# Fitting a nanobody to the surface of ApaG

The target is the Co2+/Mg2+ efflux protein ApaG from Flavobacteriales, possibly a single domain of the full protein. Its site poses a problem of mixed chemistry: arginines and carboxylates lie among hydrophobic side chains, on strands and their neighboring loops. A binder has to cover the nonpolar patches while finding partners for the polar groups it buries.

Target sequence: MESAITSGVKVTVNTRYMQEQSEPGKGAFLFAYDVFITNNNLYPVQLLSRHWIIYDSLFPKREIRGEGVVGEKPIIEPGETFRYQSFCDLHSSIGWMQGEYLFRVDGNQQLLEVTIPKFELMLPEQMN

Starting nanobody (VHH): QVQLQESGGGLVQAGGSLRLSCAASGRTLSGYVMGWFRQAPGKEREFVAAIFVNGVLTYDADSVKGRFAISRDNAKNTVYLQMNSLKPEDTAVYYCAATDDPGNLAKAKSYEYWGQGTQVTVSS

Predicted complex (target, then binder):
């Protein structure tokens, strides 16, 4: 579990290796990640876009930029937490992800670039 | 950014087979999770199958498990749906879809790009 706080917005990420949905013998490793975004500001913020950097240790890094998350652009009220889950498949048993979200302060044009903490994607036995 | 075009639909007798293709242009599919959905008249669009970026991991709807197989060929920038043992209830418009943020693979809203669909009609 990794966390970062930027401009009053806390991002926490938890990961799981999806053993039953992976095919290690074919070089296919599936990870789920749960993202929790808490708005500690006194004003609502709206998630507009995501930017991810994915490191797959035996392959070149990949960058992803897209609008919203999982088809949504949530407005997060003061003190509230928005949660979503997504998936990342790797060709390697070890990698990591990091990135940022772009938020807008609801009701004006102020933008906040919110850090997504670096988190590792690895098999449980490699963590021991 | 990504344009998807399905092909290979048509009329087939029950028990028969079809292979659908979905060709992409504008961008490569190599970074995308790909899915197939279908929509019968008067019904909501429903999930059929998905394939992850690596081309190995797949997820199928229970209604088609064992009968349909999704695959991809990144060199041809194309995803396929092999449909075997077709039934009249498989009659629908089939849609190809893509996302790099899959969330719930079975939910259409998780997919950012969509083709225009290809008709599959299964006669008894």
């Amino acid at each position: 579990m990794e966390s970062a706080i930027t401009s009053g917005v806390k991002v926490t990420v938890n990961t799981r290796y999806m053993q039953e949905q992976s095919e290690p013998g074919k070089g296919a490793f599936l990870f789920a990640y749960d993202v929790f975004i808490t708005n500690n500001n006194l004003y609502p913020v709206q998630l507009l876009s995501r930017h991810w950097i994915i490191y797959d240790s035996l392959f070149p890094k990949r960058e992803i930029r897209g609008e919203g998350v999982v088809g949504e652009k949530p407005i997060i009220e003061p003190g509230e937490t928005f949660r979503y889950q997504s998936f990342c498949d790797l060709h390697s048993s070890i990698g990591w992800m990091q990135g940022e979200y772009l938020f807008r302060v609801d009701g004006n044009q102020q933008l906040l670039e919110v850090t997504i903490p670096k988190f590792e994607l690895m098999l449980p036995e490699q963590m021991n | 950014q990504v344009q998807l075009q399905e092909s290979g639909g048509g009329l087939v007798q029950a028990g028969g087979s079809l292979r659908l293709s979905c060709a992409a242009s504008g961008r490569t599919l190599s970074g995308y999770v790909m899915g197939w959905f279908r929509q019968a008249p008067g019904k909501e669009r429903e999930f059929v199958a998905a394939i992850f970026v690596n081309g190995v991991l797949t997820y199928d709807a229970d209604s088609v498990k064992g009968r349909f197989a999704i695959s991809r060929d990144n060199a041809k920038n194309t995803v396929y749906l092999q449909m075997n043992s077709l039934k009249p209830e498989d009659t629908a418009v089939y849609y190809c879809a893509a996302t790099d943020d899959p969330g719930n693979l079975a939910k259409a809203k998780s997919y950012e790009y969509w083709g225009q669909g290809t008709q599959v009609t299964v006669s008894s």

All structures and outcomes here are computed, and none has been checked by experiment. Residues are numbered sequentially along each chain, with no antibody numbering scheme. Each mutation is made in the parent sequence, the best design so far, and compared with it.

## Trial 1. Phenylalanine 52 to tryptophan

Mutating phenylalanine 52 to tryptophan in the binder's CDR2 is predicted to leave the stability of the complex about the same. Phe52 rests against target Leu30 and Asp89, and the larger indole keeps both while reaching Phe87. The patch seems to accept either aromatic ring, and Phe52 stays.

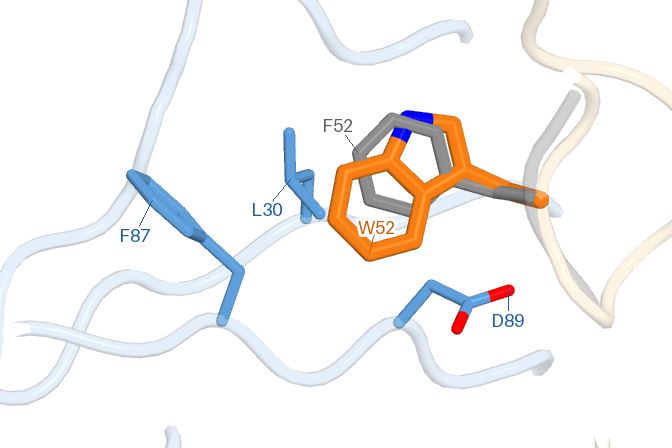
Phenylalanine 52 to tryptophan beside target Leu30, Phe87 and Asp89, with the old side chain gray, the new one orange and target residues blue. The close-ups each come from a single predicted structure, whose polar contacts are dashed; the description keeps to bonds found in a majority of the models.

## Trial 2. Proline 102 to alanine

In CDR3, proline 102 to alanine makes no appreciable difference to predicted stability. The proline only grazes target Ser86 and Phe87. Alanine lies against Phe87, and its backbone hydrogen-bonds to Ser86, as does that of binder Gly103. Binder Val53 also meets target Arg62, but binder Asp101 loses its salt bridge to target Arg50. Gains and loss may cancel, and the proline is kept.

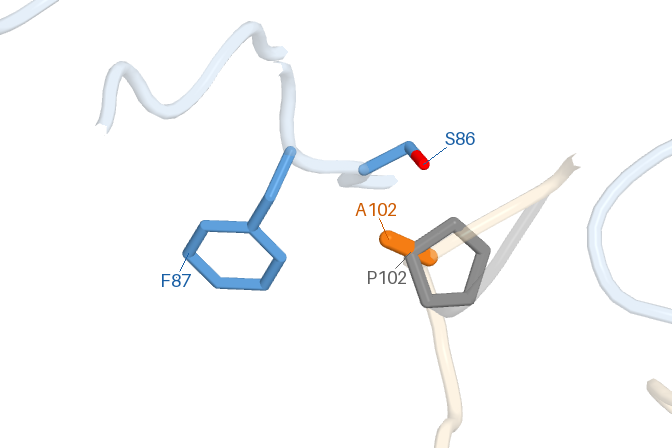
Proline 102 to alanine, with target Ser86 and Phe87.

## Trial 3. Glutamate 112 to aspartate

Shortening CDR3 glutamate 112 to aspartate is predicted to destabilize the complex. Both residues form a salt bridge with target Arg50, so the contacts do not explain the difference. The longer glutamate may reach the arginine with less strain, and it remains in place.

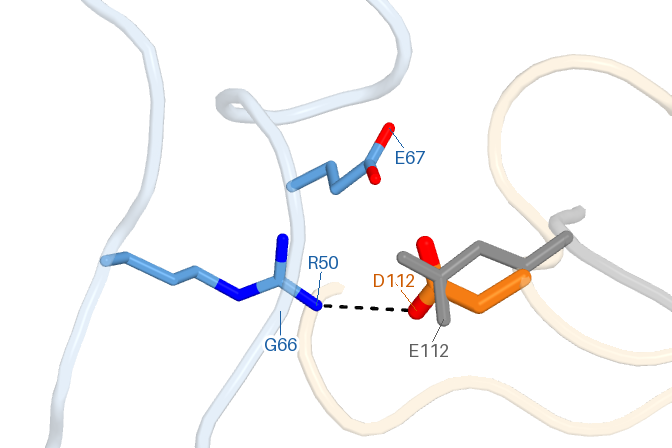
Glutamate 112 to aspartate, with target Arg50, Gly66 and Glu67.

## Trial 4. Aspartate 100 to serine

Changing CDR3 aspartate 100 to serine is predicted to stabilize the complex. A salt bridge to target Arg50 becomes a hydrogen bond, while contact with target Ile64 persists. Binder Asp101 and Glu112 already pair with that arginine, so a further carboxylate may crowd like charges together and be costly to strip of water beside an isoleucine. A hydroxyl would satisfy Arg50 without those costs. Ser100 enters the parent sequence.

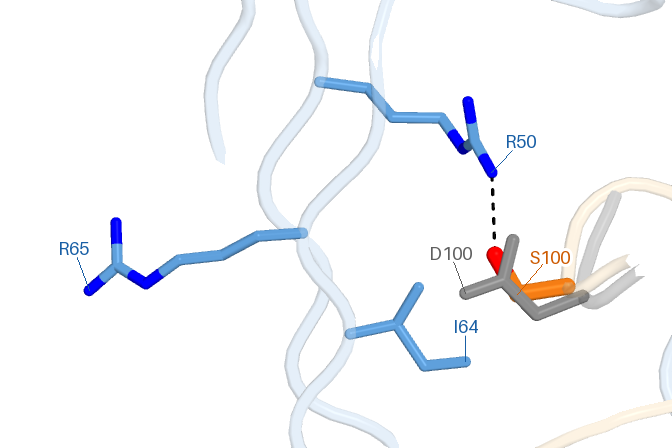
Aspartate 100 to serine, with target Arg50, Ile64 and Arg65.

## Trial 5. Proline 102 to methionine

With proline 102 mutated to methionine, the complex is predicted to be less stable. In the current parent sequence the proline sits against target Phe87, and methionine extends that contact to Cys88. Since alanine was tolerated, losing the proline ring is unlikely to be the whole cause; a long, flexible side chain may fit poorly against this strand. Pro102 is retained.

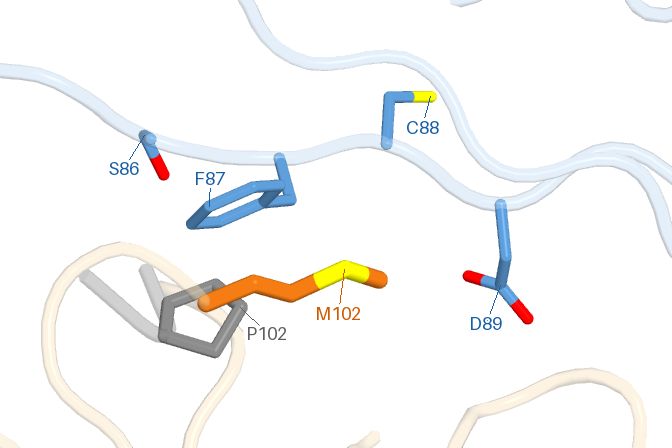
Proline 102 to methionine, with target Ser86, Phe87, Cys88 and Asp89.

## Trial 6. Tyrosine 59 to phenylalanine

Predicted stability holds steady when CDR2 tyrosine 59 becomes phenylalanine. Tyrosine just brushes Gln21, in a helix of the target, and phenylalanine settles more closely against it. Neither the hydroxyl nor the closer contact appears to matter much, so Tyr59 stays.

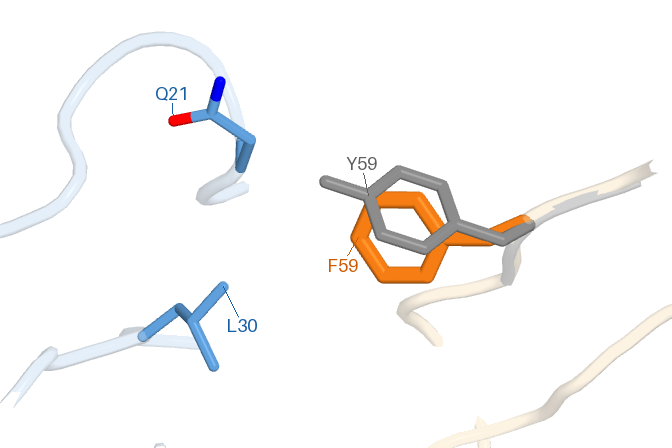
Tyrosine 59 to phenylalanine, with target Gln21 and Leu30.

## Trial 7. Aspartate 101 to arginine

Replacing CDR3 aspartate 101 with arginine is predicted to destabilize the complex severely. The aspartate forms a salt bridge with target Arg50, hydrogen-bonds to Ser86 and the backbone of Val70, and nestles against Val69 and Val70. The mutant cannot be placed reliably on the target, so its contacts are unknown. A bulky cation probably conflicts with a site that offers a positive charge and hydrogen-bond donors. Asp101 is kept.

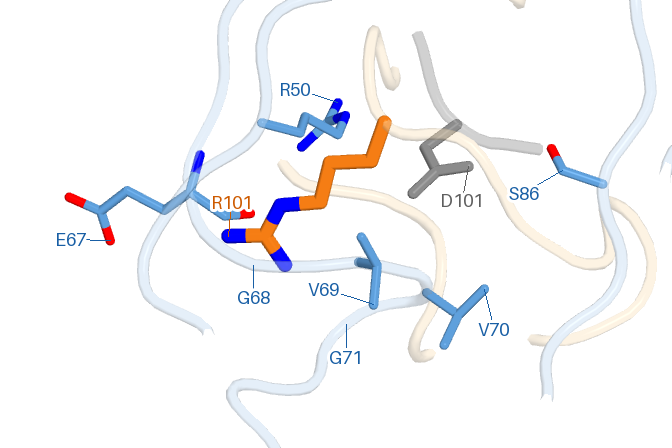
Aspartate 101 to arginine, with target Arg50, Glu67 through Gly71, and Ser86.

## Trial 8. Valine 56 to leucine

The CDR2 mutation valine 56 to leucine lowers the predicted stability of the complex. Valine fits against Glu23, Lys26 and Ala28 in a target loop. Leucine keeps Lys26 and Ala28 but loses Glu23, and binder Asn54 parts from Ala28. The compact valine likely matches the shape of this loop better, and it is retained.

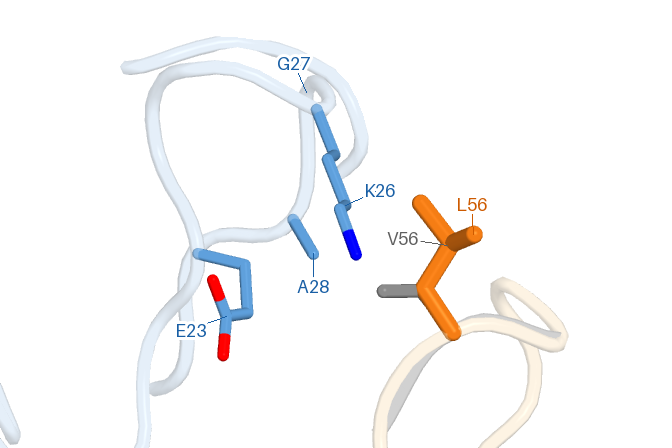
Valine 56 to leucine, with target Glu23, Lys26, Gly27 and Ala28.

## Trial 9. Valine 33 to threonine

Valine 33 to threonine, in CDR1, is predicted to be about neutral for the complex. The side chains have similar shapes and neither makes lasting contact with the target, which probably leaves the new hydroxyl nothing to contribute. The parent sequence is unchanged.

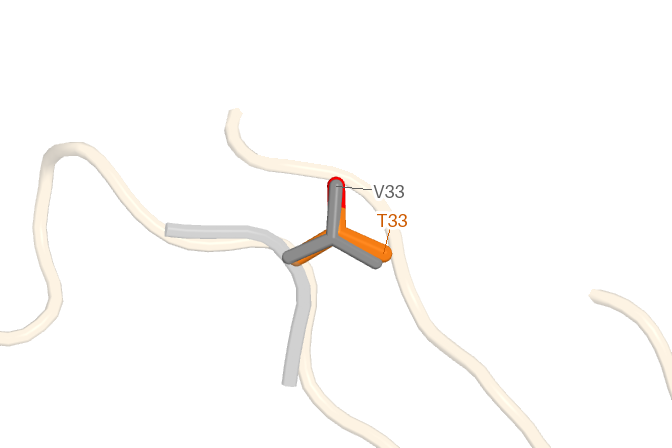
Valine 33 to threonine, with no target residue near enough to be drawn.

## Trial 10. Glycine 31 to asparagine

The complex is predicted to gain stability when CDR1 glycine 31 becomes asparagine. Glycine scarcely reaches target Ile64, whereas asparagine lies against Arg62. A neutral polar side chain plausibly fills unused space along this strand while remaining compatible with the arginine's charge. Asn31 is carried forward with Ser100.

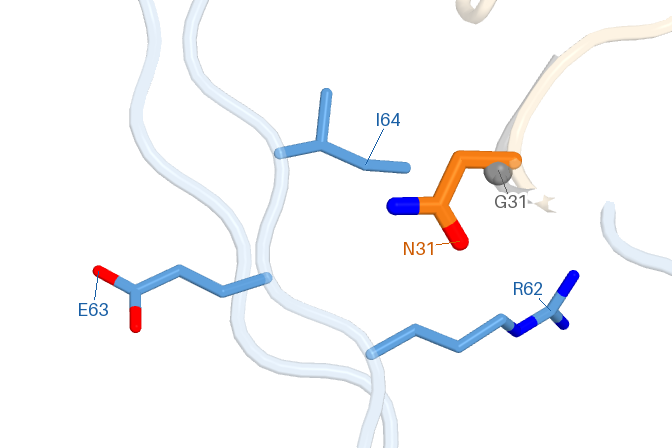
Glycine 31 to asparagine, with target Arg62, Glu63 and Ile64.

## Trial 11. Serine 100 to leucine

Mutating serine 100 to leucine is predicted to destabilize the complex. Leucine still touches target Ile64 but cannot hydrogen-bond to Arg50. The neighboring binder residues also rearrange: Asp101 gives up Val69 and Val70, including the hydrogen bond to the Val70 backbone, and bonds to the target's Trp52, while the backbones of Asp101 and Pro102 bond to target Ser86. The new bonds apparently fail to make up for the lost hydroxyl and the disturbed seating of Asp101. Ser100 stays.

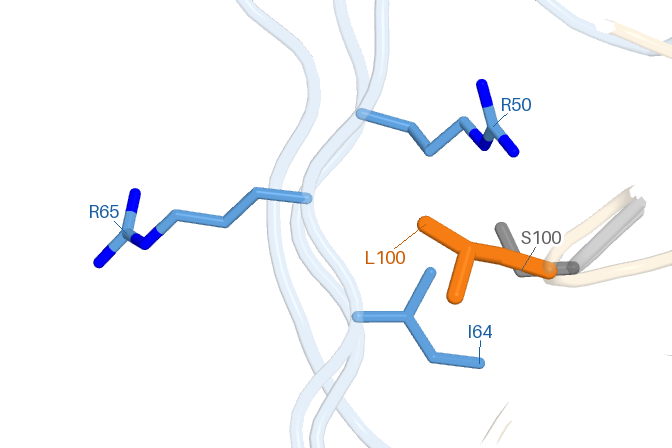
Serine 100 to leucine, with target Arg50, Ile64 and Arg65.

## Trial 12. Serine 100 to threonine

Serine 100 to threonine leaves the complex about as stable as before in the prediction. Threonine preserves the hydrogen bond to target Arg50 and the contact with Ile64. Together with the aspartate and leucine results, this suggests that the position prefers a small, uncharged hydrogen-bonding group, with room for an extra methyl. The parent sequence keeps serine.

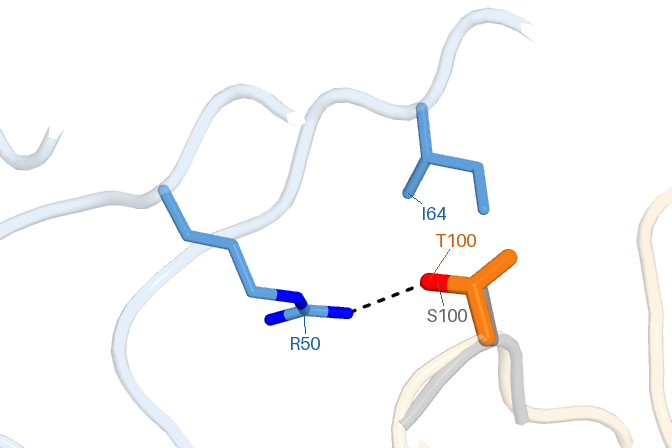
Serine 100 to threonine, with target Arg50 and Ile64.

## Trial 13. Asparagine 54 to threonine

In CDR2, asparagine 54 to threonine is predicted to stabilize the complex. Both residues hydrogen-bond to target Asp89 through backbone and side chain. Threonine trades contact with target Ala28 for Leu90 and His91, and binder Val53 comes to rest against target Arg62. The hydroxyl seems to preserve the polar anchor while the branched side chain seats the loop more snugly. Thr54 joins the parent sequence.

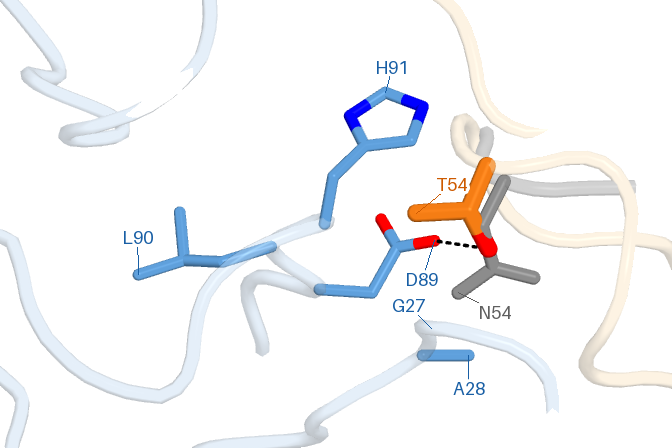
Asparagine 54 to threonine, with target Gly27, Ala28, Asp89, Leu90 and His91.

## Trial 14. Valine 53 to tyrosine

Enlarging CDR2 valine 53 to tyrosine reduces the predicted stability of the complex. Tyrosine retains the contact with target Arg62 and the backbone hydrogen bond to Asp89, and also presses against Asp89 and His91. No contact is lost that would explain the result, though the ring may crowd these polar groups or shield them from water. Val53 is kept.

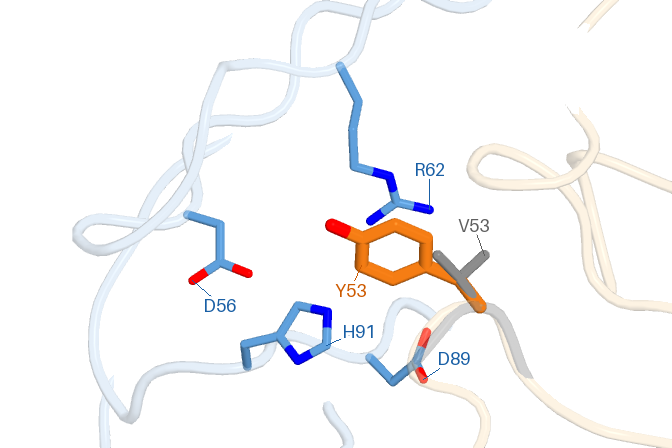
Valine 53 to tyrosine, with target Asp56, Arg62, Asp89 and His91.

## Trial 15. Aspartate 101 to arginine

Aspartate 101 to arginine, now in a parent sequence carrying Asn31 and Thr54, is again predicted to destabilize the complex greatly. Here the arginine can be placed, and it lies against target Val69, Val70 and the like-charged Arg50. The aspartate's salt bridge and hydrogen bonds vanish, as does the salt bridge from binder Lys109 to target Glu72, although binder Pro102 gains a backbone hydrogen bond to target Ser86. Repulsion and lost polar pairing are the likely causes, and Asp101 remains.

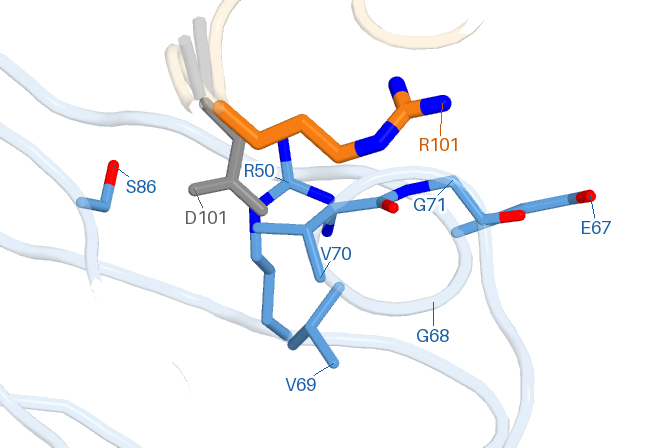
Aspartate 101 to arginine in the updated parent sequence, with target Arg50, Glu67 through Gly71, and Ser86.

## The resulting design

The best design combines glycine 31 to asparagine, asparagine 54 to threonine and aspartate 100 to serine. Its complex is predicted to be far more stable than the starting one, and the interface is modelled with confidence. In this model, binder Asn31 also touches target Ile64 and hydrogen-bonds to the backbone of Glu63.

Final sequence: QVQLQESGGGLVQAGGSLRLSCAASGRTLSNYVMGWFRQAPGKEREFVAAIFVTGVLTYDADSVKGRFAISRDNAKNTVYLQMNSLKPEDTAVYYCAATSDPGNLAKAKSYEYWGQGTQVTVSS

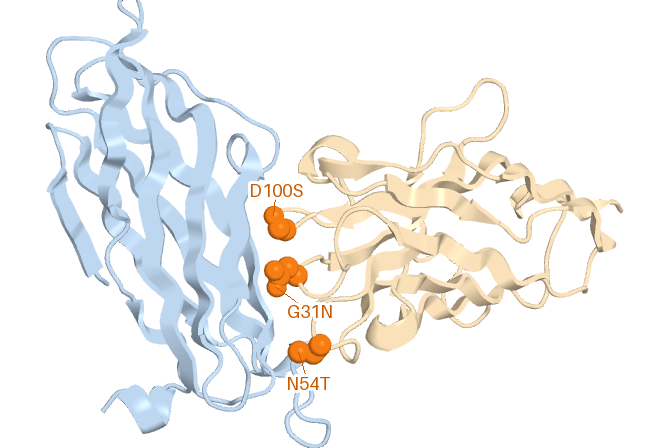
The whole final complex, with the target pale blue, the binder pale orange and side chains that differ from the start shown as orange spheres.

## What this target wants from a binder

Around target Arg50, the predictions favor aspartate at binder position 101, glutamate at 112, and serine or threonine at 100. Asp101 also engages target Ser86 and the Val70 backbone, while binder Lys109 pairs with target Glu72. Along target Arg62 to Ile64, asparagine at binder position 31 is preferred to glycine.

In CDR2, the models favor threonine at 54 and valine at 53, both hydrogen-bonded to target Asp89. Either phenylalanine or tryptophan at 52 covers target Leu30 and Phe87. Binder Val56 fits the loop from target Glu23 to Ala28, alongside Leu57, which was not varied.

The predictions argue most strongly against arginine at binder position 101. They also disfavor aspartate at 100 or 112, and the extra bulk of tyrosine at 53, leucine at 56 or 100, and methionine at 102. On this surface, touching more of the target does not by itself improve predicted stability; the gains come from small, neutral polar side chains that suit their neighbors.